The target was a protein from Halobacteria annotated as twitching motility protein PilT, and the binder was a helical minibinder of 63 residues.

Target sequence: MRVVFDANGLMTPSQHNVDVFDEAERLIGGYDAVVPDAVVRELKALADKGDKDAAVGLRFAEERCEVVDTEPTHGDDAVVETAEATEGDSAVVTNDAKLKDRLLERNVPVLYLRQKNRLEAEYP

Starting binder sequence: MSEYEKIYKALKEIIDIVFDFKADVRKEYRKNEDEEIYKIAQDALEIEFALLYIEFEVKKKIQ

Predicted complex (target, then binder):
């Protein structure tokens, strides 16, 4: 199973002291962590502007995830493409309500921050 | 190897140690559900993201 991270998902550990990688394992079991290159670029841009949570998120992406190339240059579109790119099961870690709704419409489970301390899974 | 490159290499090694320690502590928490063990894992996470931020800043000095 693959878990795809968007930018705000990778910023969650430093923002809320929640280990999203451990929480994803708790919710869905063993998985391969992936991040689209568009999300890495988004985190880099924010980090260069002084966003400390984005700087940490960028390092999580580069150290804990496989970075995958995508055709879309925008993070949300890249996340959706990545989640749909394989026949296997995929889930997405995101706290963006619009992206979550889009993923659920496409039958992709979403892991999101609940009450600032744990991730919760929502299934299509 | 510059002094910044030496520091960067050491930071990556320390970060891997902290990550592995945190992972081991969380496995122990799942077995015993001890709140003190959980707190140790959360402290390790805080250390991890502080080290990752320092690593980011040191990497900028190399580039």
């Amino acid at each position: 199973m693959r878990v795809v991270f968007d930018a705000n998902g990778l910023m969650t550990p430093s923002q809320h002291n929640v280990d999203v990688f451990d929480e994803a394992e708790r919710l869905i079991g063993g998985y391969d962590a992936v991040v689209p290159d568009a999300v890495v670029r988004e985190l880099k841009a924010l980090a260069d502007k002084g966003d400390k949570d984005a700087a940490v998120g960028l390092r999580f992406a580069e150290e804990r995830c496989e970075v995958v190339d995508t055709e879309p240059t925008h993070g949300d579109d890249a996340v959706v493409e990545t989640a749909e790119a394989t026949e296997g099961d995929s889930a997405v870690v995101t706290n963006d309500a619009k992206l979550k709704d889009r993923l659920l419409e496409r039958n992709v489970p979403v892991l999101y921050l609940r009450q600032k301390n744990r991730l919760e899974a929502e299934y299509p | 190897m510059s002094e910044y490159e030496k520091i960067y290499k050491a930071l990556k090694e320390i970060i891997d140690i902290v990550f592995d320690f945190k992972a081991d502590v969380r496995k122990e928490y799942r077995k015993n559900e001890d709140e003190e063990i959980y707190k140790i894992a959360q402290d390790a996470l805080e250390i991890e993201f502080a080290l990752l931020y320092i690593e980011f800043e040191v990497k900028k000095k190399i580039q």

The site on the target comprised Pro13 and Ser14, a loop from Asn17 to Asp19, the nearby acids Asp22 and Glu25, and a largely helical stretch from Ala47 to Arg64. All structures and changes in binding described here were computed, not measured. Each round applied edits to the binder and compared the result with the working design, the best sequence up to that point.

## Round 1: R26K and F56L

With R26K and F56L, the predicted affinity fell sharply. No reliable pose was obtained. On binder helix 1, Arg26 had formed salt bridges with target Asp19 and Asp22, while on helix 2, Phe56 had packed against target Ala47, Ala55, Leu58 and Arg59. Lysine keeps the charge but lacks arginine's broad hydrogen-bonding group, and leucine offers less surface than a ring. Either could have been responsible.

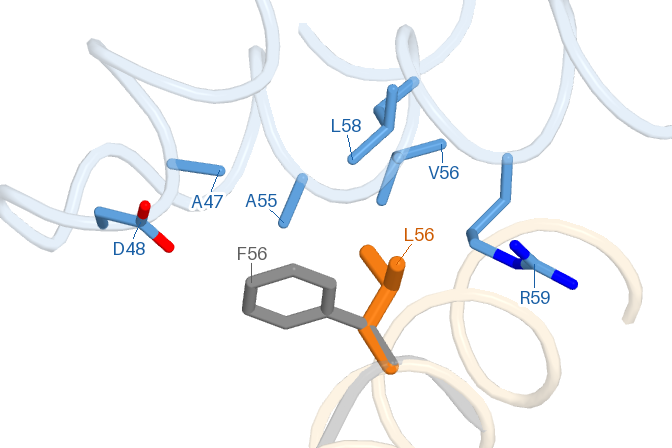
F56L near target Ala47, Ala55, Leu58 and Arg59, overlaid on the earlier pose, with the old side chain gray, the new one orange and target residues blue. Throughout, dashed lines are the polar contacts of just the one model drawn; the text follows the consensus of the predictions, so the two can differ.

## Round 2: D16Q and Y53E

D16Q with Y53E was predicted to weaken binding greatly. The binder could not be placed with confidence. Its Asp16 had only grazed target Arg64, whereas its Tyr53 had rested on target Lys52 and Ala55. Trading that ring for a carboxylate may have cost packing, although the edits were not tested separately.

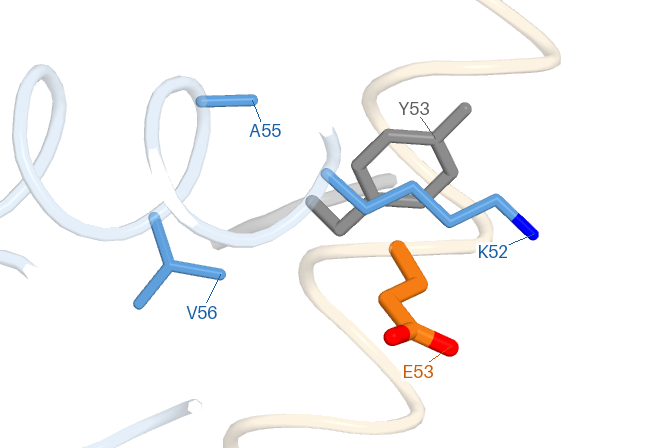
Y53E beside target Lys52, Ala55 and Val56.

## Round 3: E48K and Y53F

Our model estimated that E48K and Y53F diminished binding severely. The pose was again uncertain. Binder Glu48 had packed on target Phe60 and paired with target Arg64, so a lysine there would plausibly be repelled. Y53F removed only a hydroxyl, but its share of the loss was unknown.

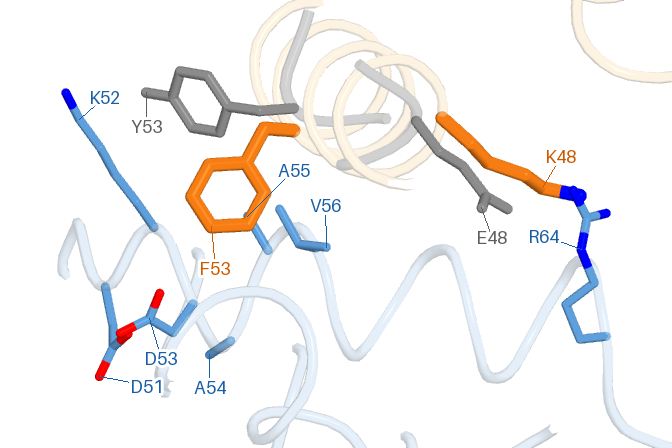
E48K and Y53F overlaid on the earlier pose, with target Lys52, Ala55, Val56 and Arg64.

## Round 4: Q42K and E55A

With Q42K and E55A, the computed affinity dropped. The model settled on no dependable pose. Binder Gln42 had hydrogen-bonded to the backbone of target Asn17, and binder Glu55 had formed a salt bridge with target Arg59. Alanine cannot make that bridge, and lysine may be a poor substitute for the amide.

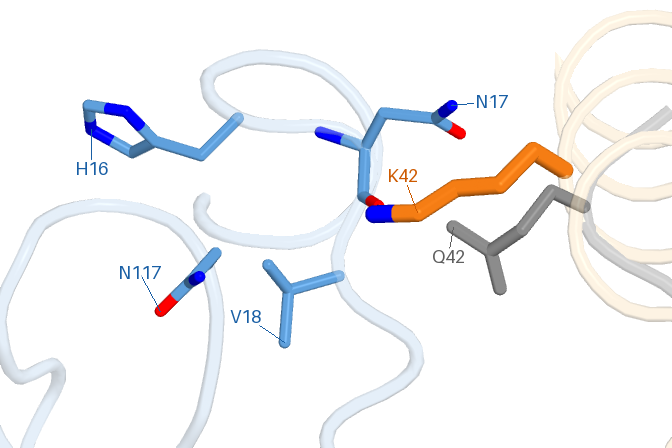
Q42K near target His16, Asn17 and Val18.

## Round 5: F56Y

F56Y improved predicted binding and entered the working design. Tyrosine kept the phenylalanine's packing on target Ala47, Ala55, Leu58 and Arg59. Elsewhere, binder Glu55 gained packing on target Arg59, and binder Tyr8 lost its hydrogen bond to that arginine. The added hydroxyl showed no hydrogen bond to the target, so the contacts did not clearly explain the gain.

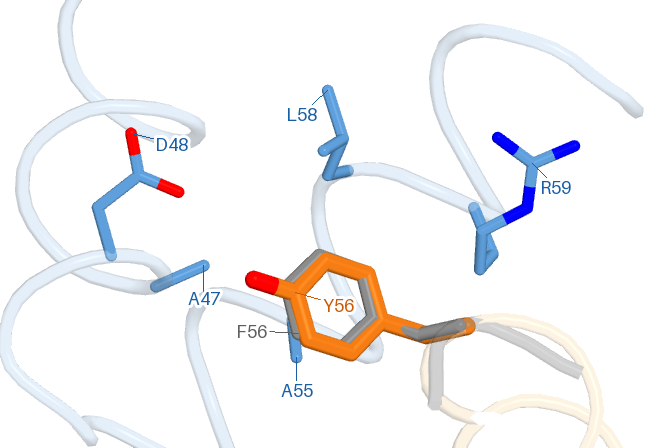
F56Y among target Ala47, Asp48, Ala55, Leu58 and Arg59.

## Round 6: K22L

The model estimated that K22L reduced binding. On helix 1, binder Lys22 had formed a salt bridge with target Asp19, whereas leucine made no lasting contact. The bridges from binder Lys12 to target Glu63 and from binder Glu48 to target Arg64 also disappeared, suggesting that the lysine helped steady the wider interface.

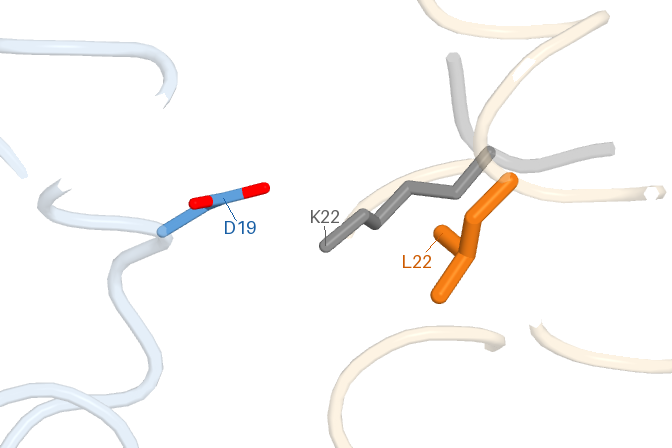
K22L beside target Asp19.

## Round 7: Y56L

With Y56L, the expected affinity fell steeply. No credible pose remained. Leucine is hydrophobic, but it probably could not span the surface from target Ala47 to Arg59 that the flat ring had covered. This also suggested that leucine at binder position 56 could have accounted for much of the loss in round 1.

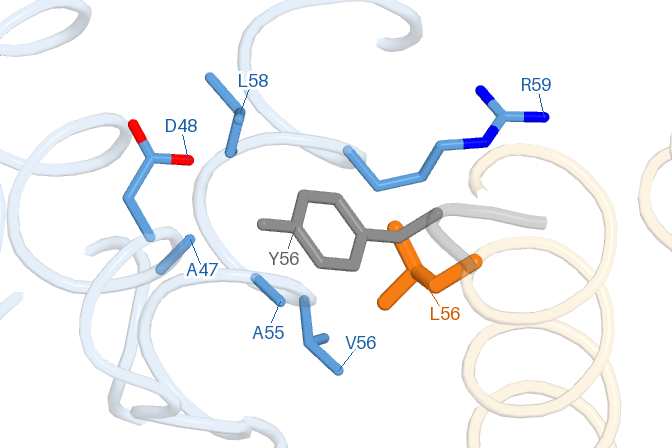
Y56L among target Ala47, Ala55, Leu58 and Arg59.

## Round 8: F19K and L45H

F19K with L45H weakened modelled binding substantially. The complex could not be predicted reliably. Binder Phe19 had packed on target Arg64, and binder Leu45 on the target loop of Asn17, Val18 and Asp19. The edits put a positive charge where a ring had met an arginine and a polar ring in place of a nonpolar contact, and either may have been unfavorable.

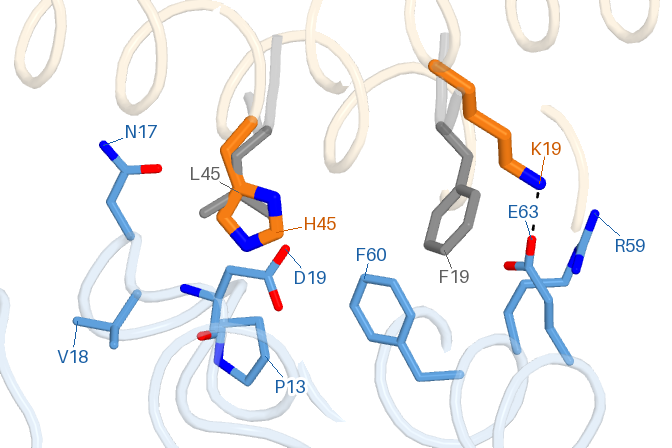
L45H and F19K, with target Pro13, Asn17, Val18, Asp19 and Phe60.

## Round 9: D43N and E55D

Our model estimated that D43N and E55D boosted binding, and both were carried forward. Binder position 43 had no persistent target contact before or after. Binder Asp55 kept the salt bridge to target Arg59, lost the glutamate's packing on it, and remained near the like charge of target Glu63. Target Val56 gained packing from binder Tyr53 and lost it from binder Leu52. These shifts gave no clear reason for the gain, and neither edit could be credited alone.

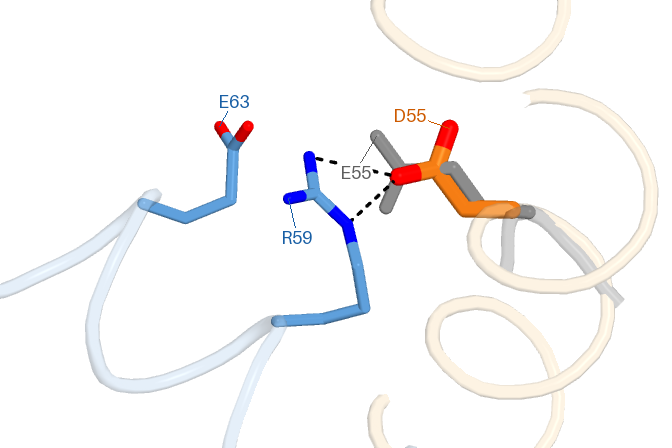
E55D beside target Arg59 and Glu63.

## Round 10: I15E

With I15E, the predicted affinity declined. On helix 1, binder Ile15 had only brushed target Arg64, and the glutamate formed no salt bridge or other stable contact. Binder Glu48 lost its packing on target Phe60, although binder Tyr56 gained a hydrogen bond to target Asp48. The isoleucine may have mattered mainly by supporting the binder's own helix packing.

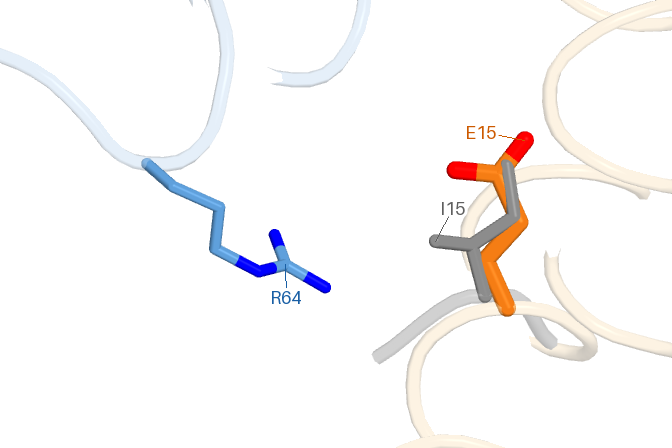
I15E near target Arg64.

## Round 11: F49I

F49I was predicted to strengthen binding and joined the working design. On helix 2, binder Phe49 had been packing on target Pro13, Ser14 and Phe60. Isoleucine kept those contacts and added target Val56, while binder Asp16 gained a salt bridge to target Arg64 and binder Lys59 packed on target Arg59. The smaller, branched side chain may have fitted this hydrophobic patch more snugly.

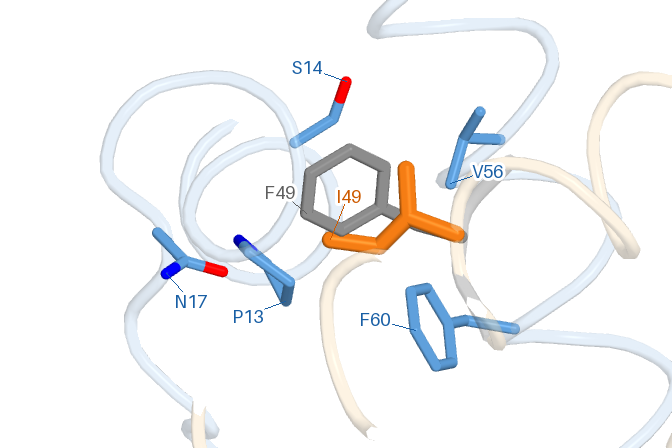
F49I among target Pro13, Ser14, Val56 and Phe60.

## Round 12: D16R and Y56K

The model estimated that D16R and Y56K diminished binding markedly. Binder Arg16 had no steady target partner, so the aspartate's bridge to target Arg64 was gone. Binder Lys56 still packed on target Ala55 and Arg59 but no longer reached Ala47 or Leu58. Both edits also added positive charge near target arginines, which probably compounded the loss.

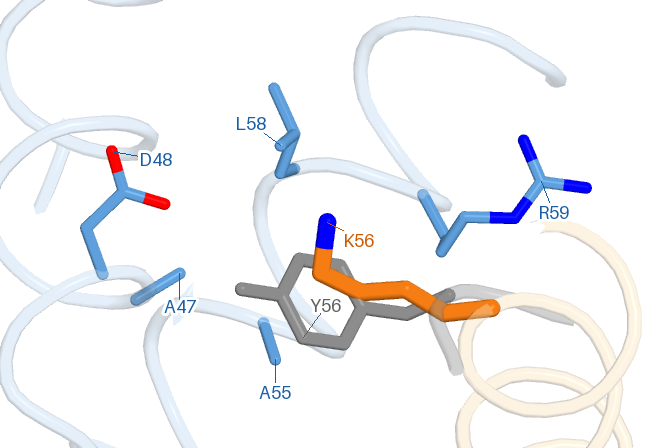
Y56K among target Ala47, Ala55, Leu58 and Arg59.

## Round 13: L52V and Y53D

With L52V and Y53D, the computed affinity fell a long way. Binder Val52 kept the leucine's contact with target Arg59 but exchanged target Phe60 for Val56. Binder Asp53 made a salt bridge to target Lys52 and gave up the tyrosine's packing on target Lys52, Ala55 and Val56. The new ion pair apparently could not offset the loss of nonpolar surface.

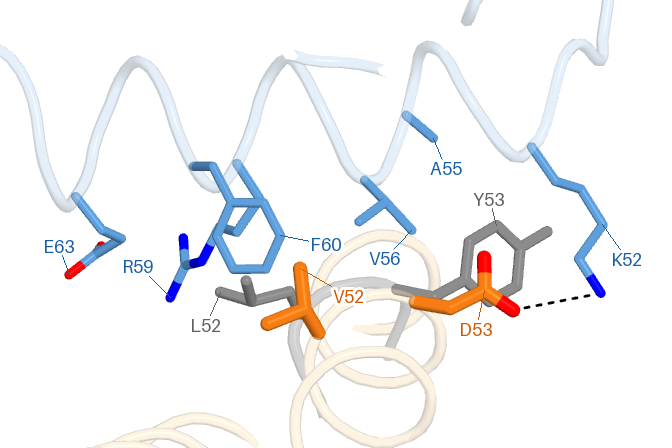
L52V and Y53D, with target Lys52, Ala55, Val56, Arg59 and Phe60.

## Round 14: R30Y

R30Y weakened predicted binding. On helix 1, binder Arg30 had formed a salt bridge with target Asp22, whereas the tyrosine packed on the target's Arg26. This acidic part of the site seemed to favor a complementary charge over an aromatic contact.

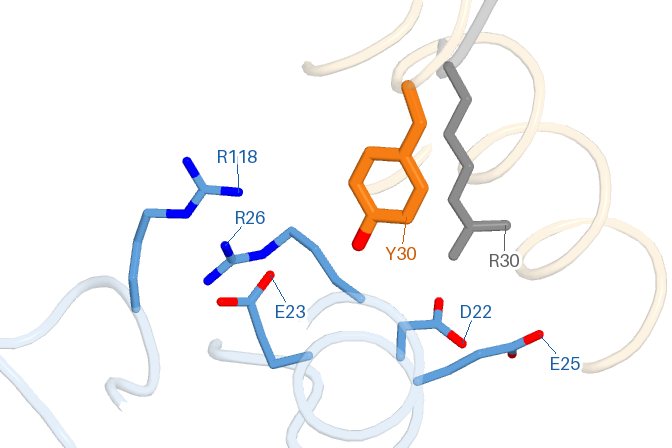
R30Y near target Asp22, Glu25 and Arg26.

## Round 15: K59R

Our model estimated that K59R left binding essentially unchanged, and the lysine was retained. Near the end of binder helix 2, the arginine added a salt bridge to target Glu63 but, like the lysine, lay against the positively charged target Arg59. An exposed salt bridge often contributes little, because water competes for both partners.

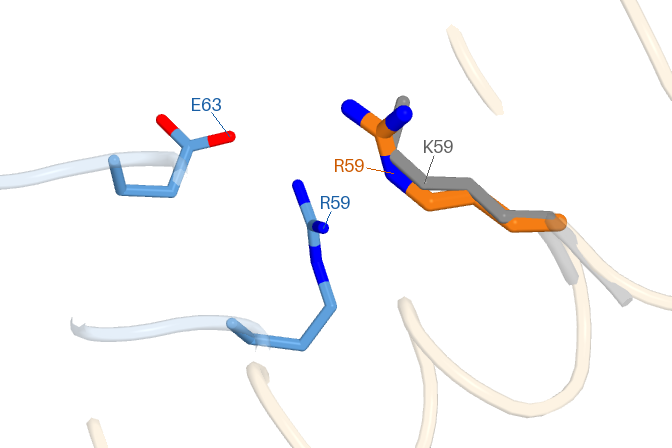
K59R beside target Arg59 and Glu63.

## Round 16: K22Y

With K22Y, the expected affinity dropped sharply. Binder Lys22 had both packed on and paired with target Asp19, but tyrosine held no regular contact with the target. Binder Asp16 also lost its bridge to target Arg64. As with leucine, an uncharged side chain appeared unable to replace the lysine.

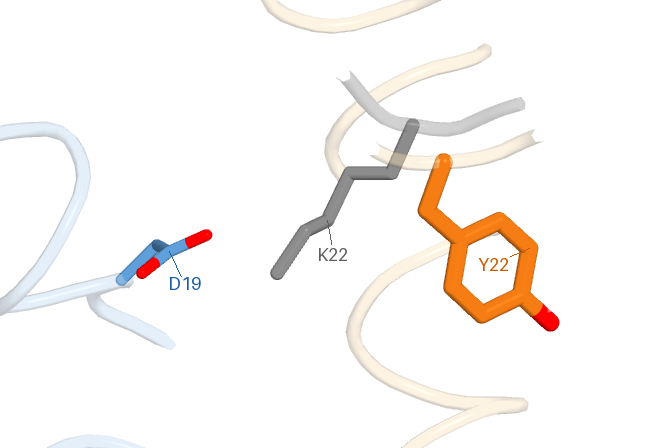
K22Y beside target Asp19.

## Round 17: K22Q

K22Q was predicted to weaken binding greatly. The glutamine hydrogen-bonded to target Asp19 but lacked the lysine's salt bridge and packing. A neutral polar contact was seemingly insufficient, although the contacts did not explain why the loss was so large.

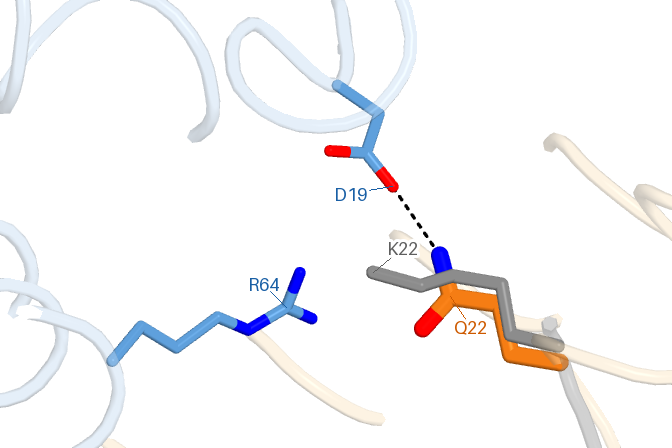
K22Q with target Asp19 and Arg64.

## Round 18: K22R and Y56F

The model estimated that K22R and Y56F reduced binding severely. Binder Arg22 kept the salt bridge to target Asp19 but not the packing, and binder Phe56 touched the same target residues as the tyrosine. Round 5 had already favored tyrosine, so the reversion probably contributed. The effect of the arginine alone remained unresolved.

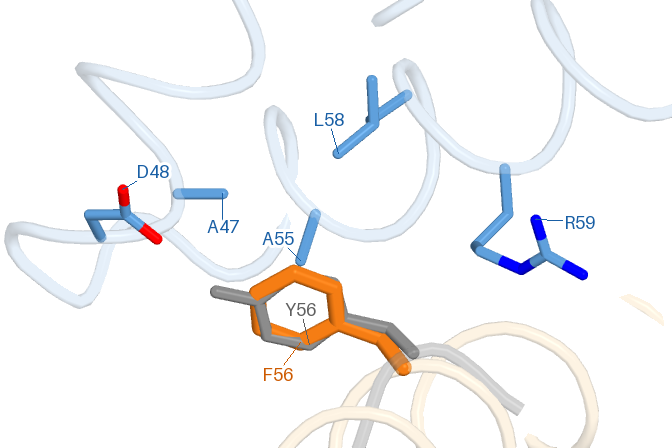
Y56F among target Ala47, Ala55, Leu58 and Arg59.

## Round 19: Y56I

With Y56I, the predicted affinity fell steeply. The model gave no trustworthy pose. Like leucine, isoleucine probably lacked the reach and flat face with which tyrosine covered target Ala47, Ala55, Leu58 and Arg59.

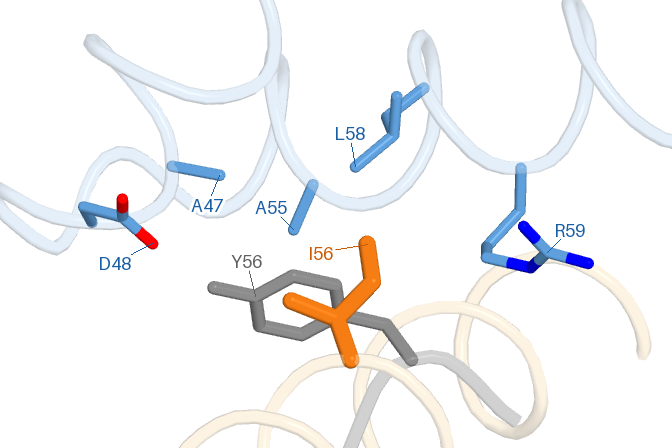
Y56I overlaid on the earlier pose, among target Ala47, Ala55, Leu58 and Arg59.

## The final design

The best design was that of round 11, carrying D43N, F49I, E55D and F56Y. Its interface was modelled with confidence, and it was predicted to bind far better than the starting binder.

Final binder sequence: MSEYEKIYKALKEIIDIVFDFKADVRKEYRKNEDEEIYKIAQNALEIEIALLYIDYEVKKKIQ

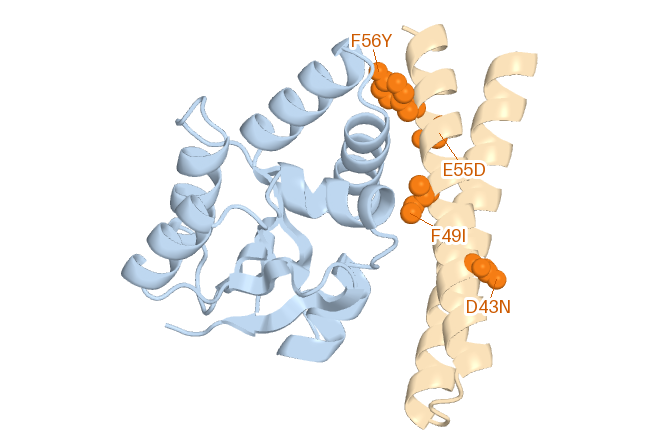
The whole final complex, with the target pale blue, the binder pale orange and side chains that differ from the start as orange spheres.

## What the target favored

The predictions favored a nonpolar face on binder helix 2, with side chains matched in shape to each patch. Position 56 called for an aromatic ring, preferably tyrosine, over target Ala47, Ala55, Leu58 and Arg59. At binder position 49, isoleucine suited target Pro13, Ser14, Val56 and Phe60 better than phenylalanine. Binder Leu45, Leu52 and Tyr53 completed this face, with Phe19 contributing from helix 1, although these were changed only in paired edits.

Around that face, the predictions favored complementary charges. The clearest cases were binder Lys22 against target Asp19 and binder Arg30 against target Asp22, with binder Arg26 bridging to the same acids. Binder Asp16 and Glu48 met target Arg64, and binder Asp55 met target Arg59, though the individual value of these pairs was not isolated.

The changes to avoid, by these predictions, were aliphatic residues at binder position 56, uncharged residues at 22, tyrosine at 30 and glutamate at 15. Variants that put an acid at binder position 53 or positive charge near the target's arginines also fared poorly, always alongside another edit. A new salt bridge or hydrogen bond did not by itself improve predicted binding, and keeping the existing packing and charge pairs appeared to matter more.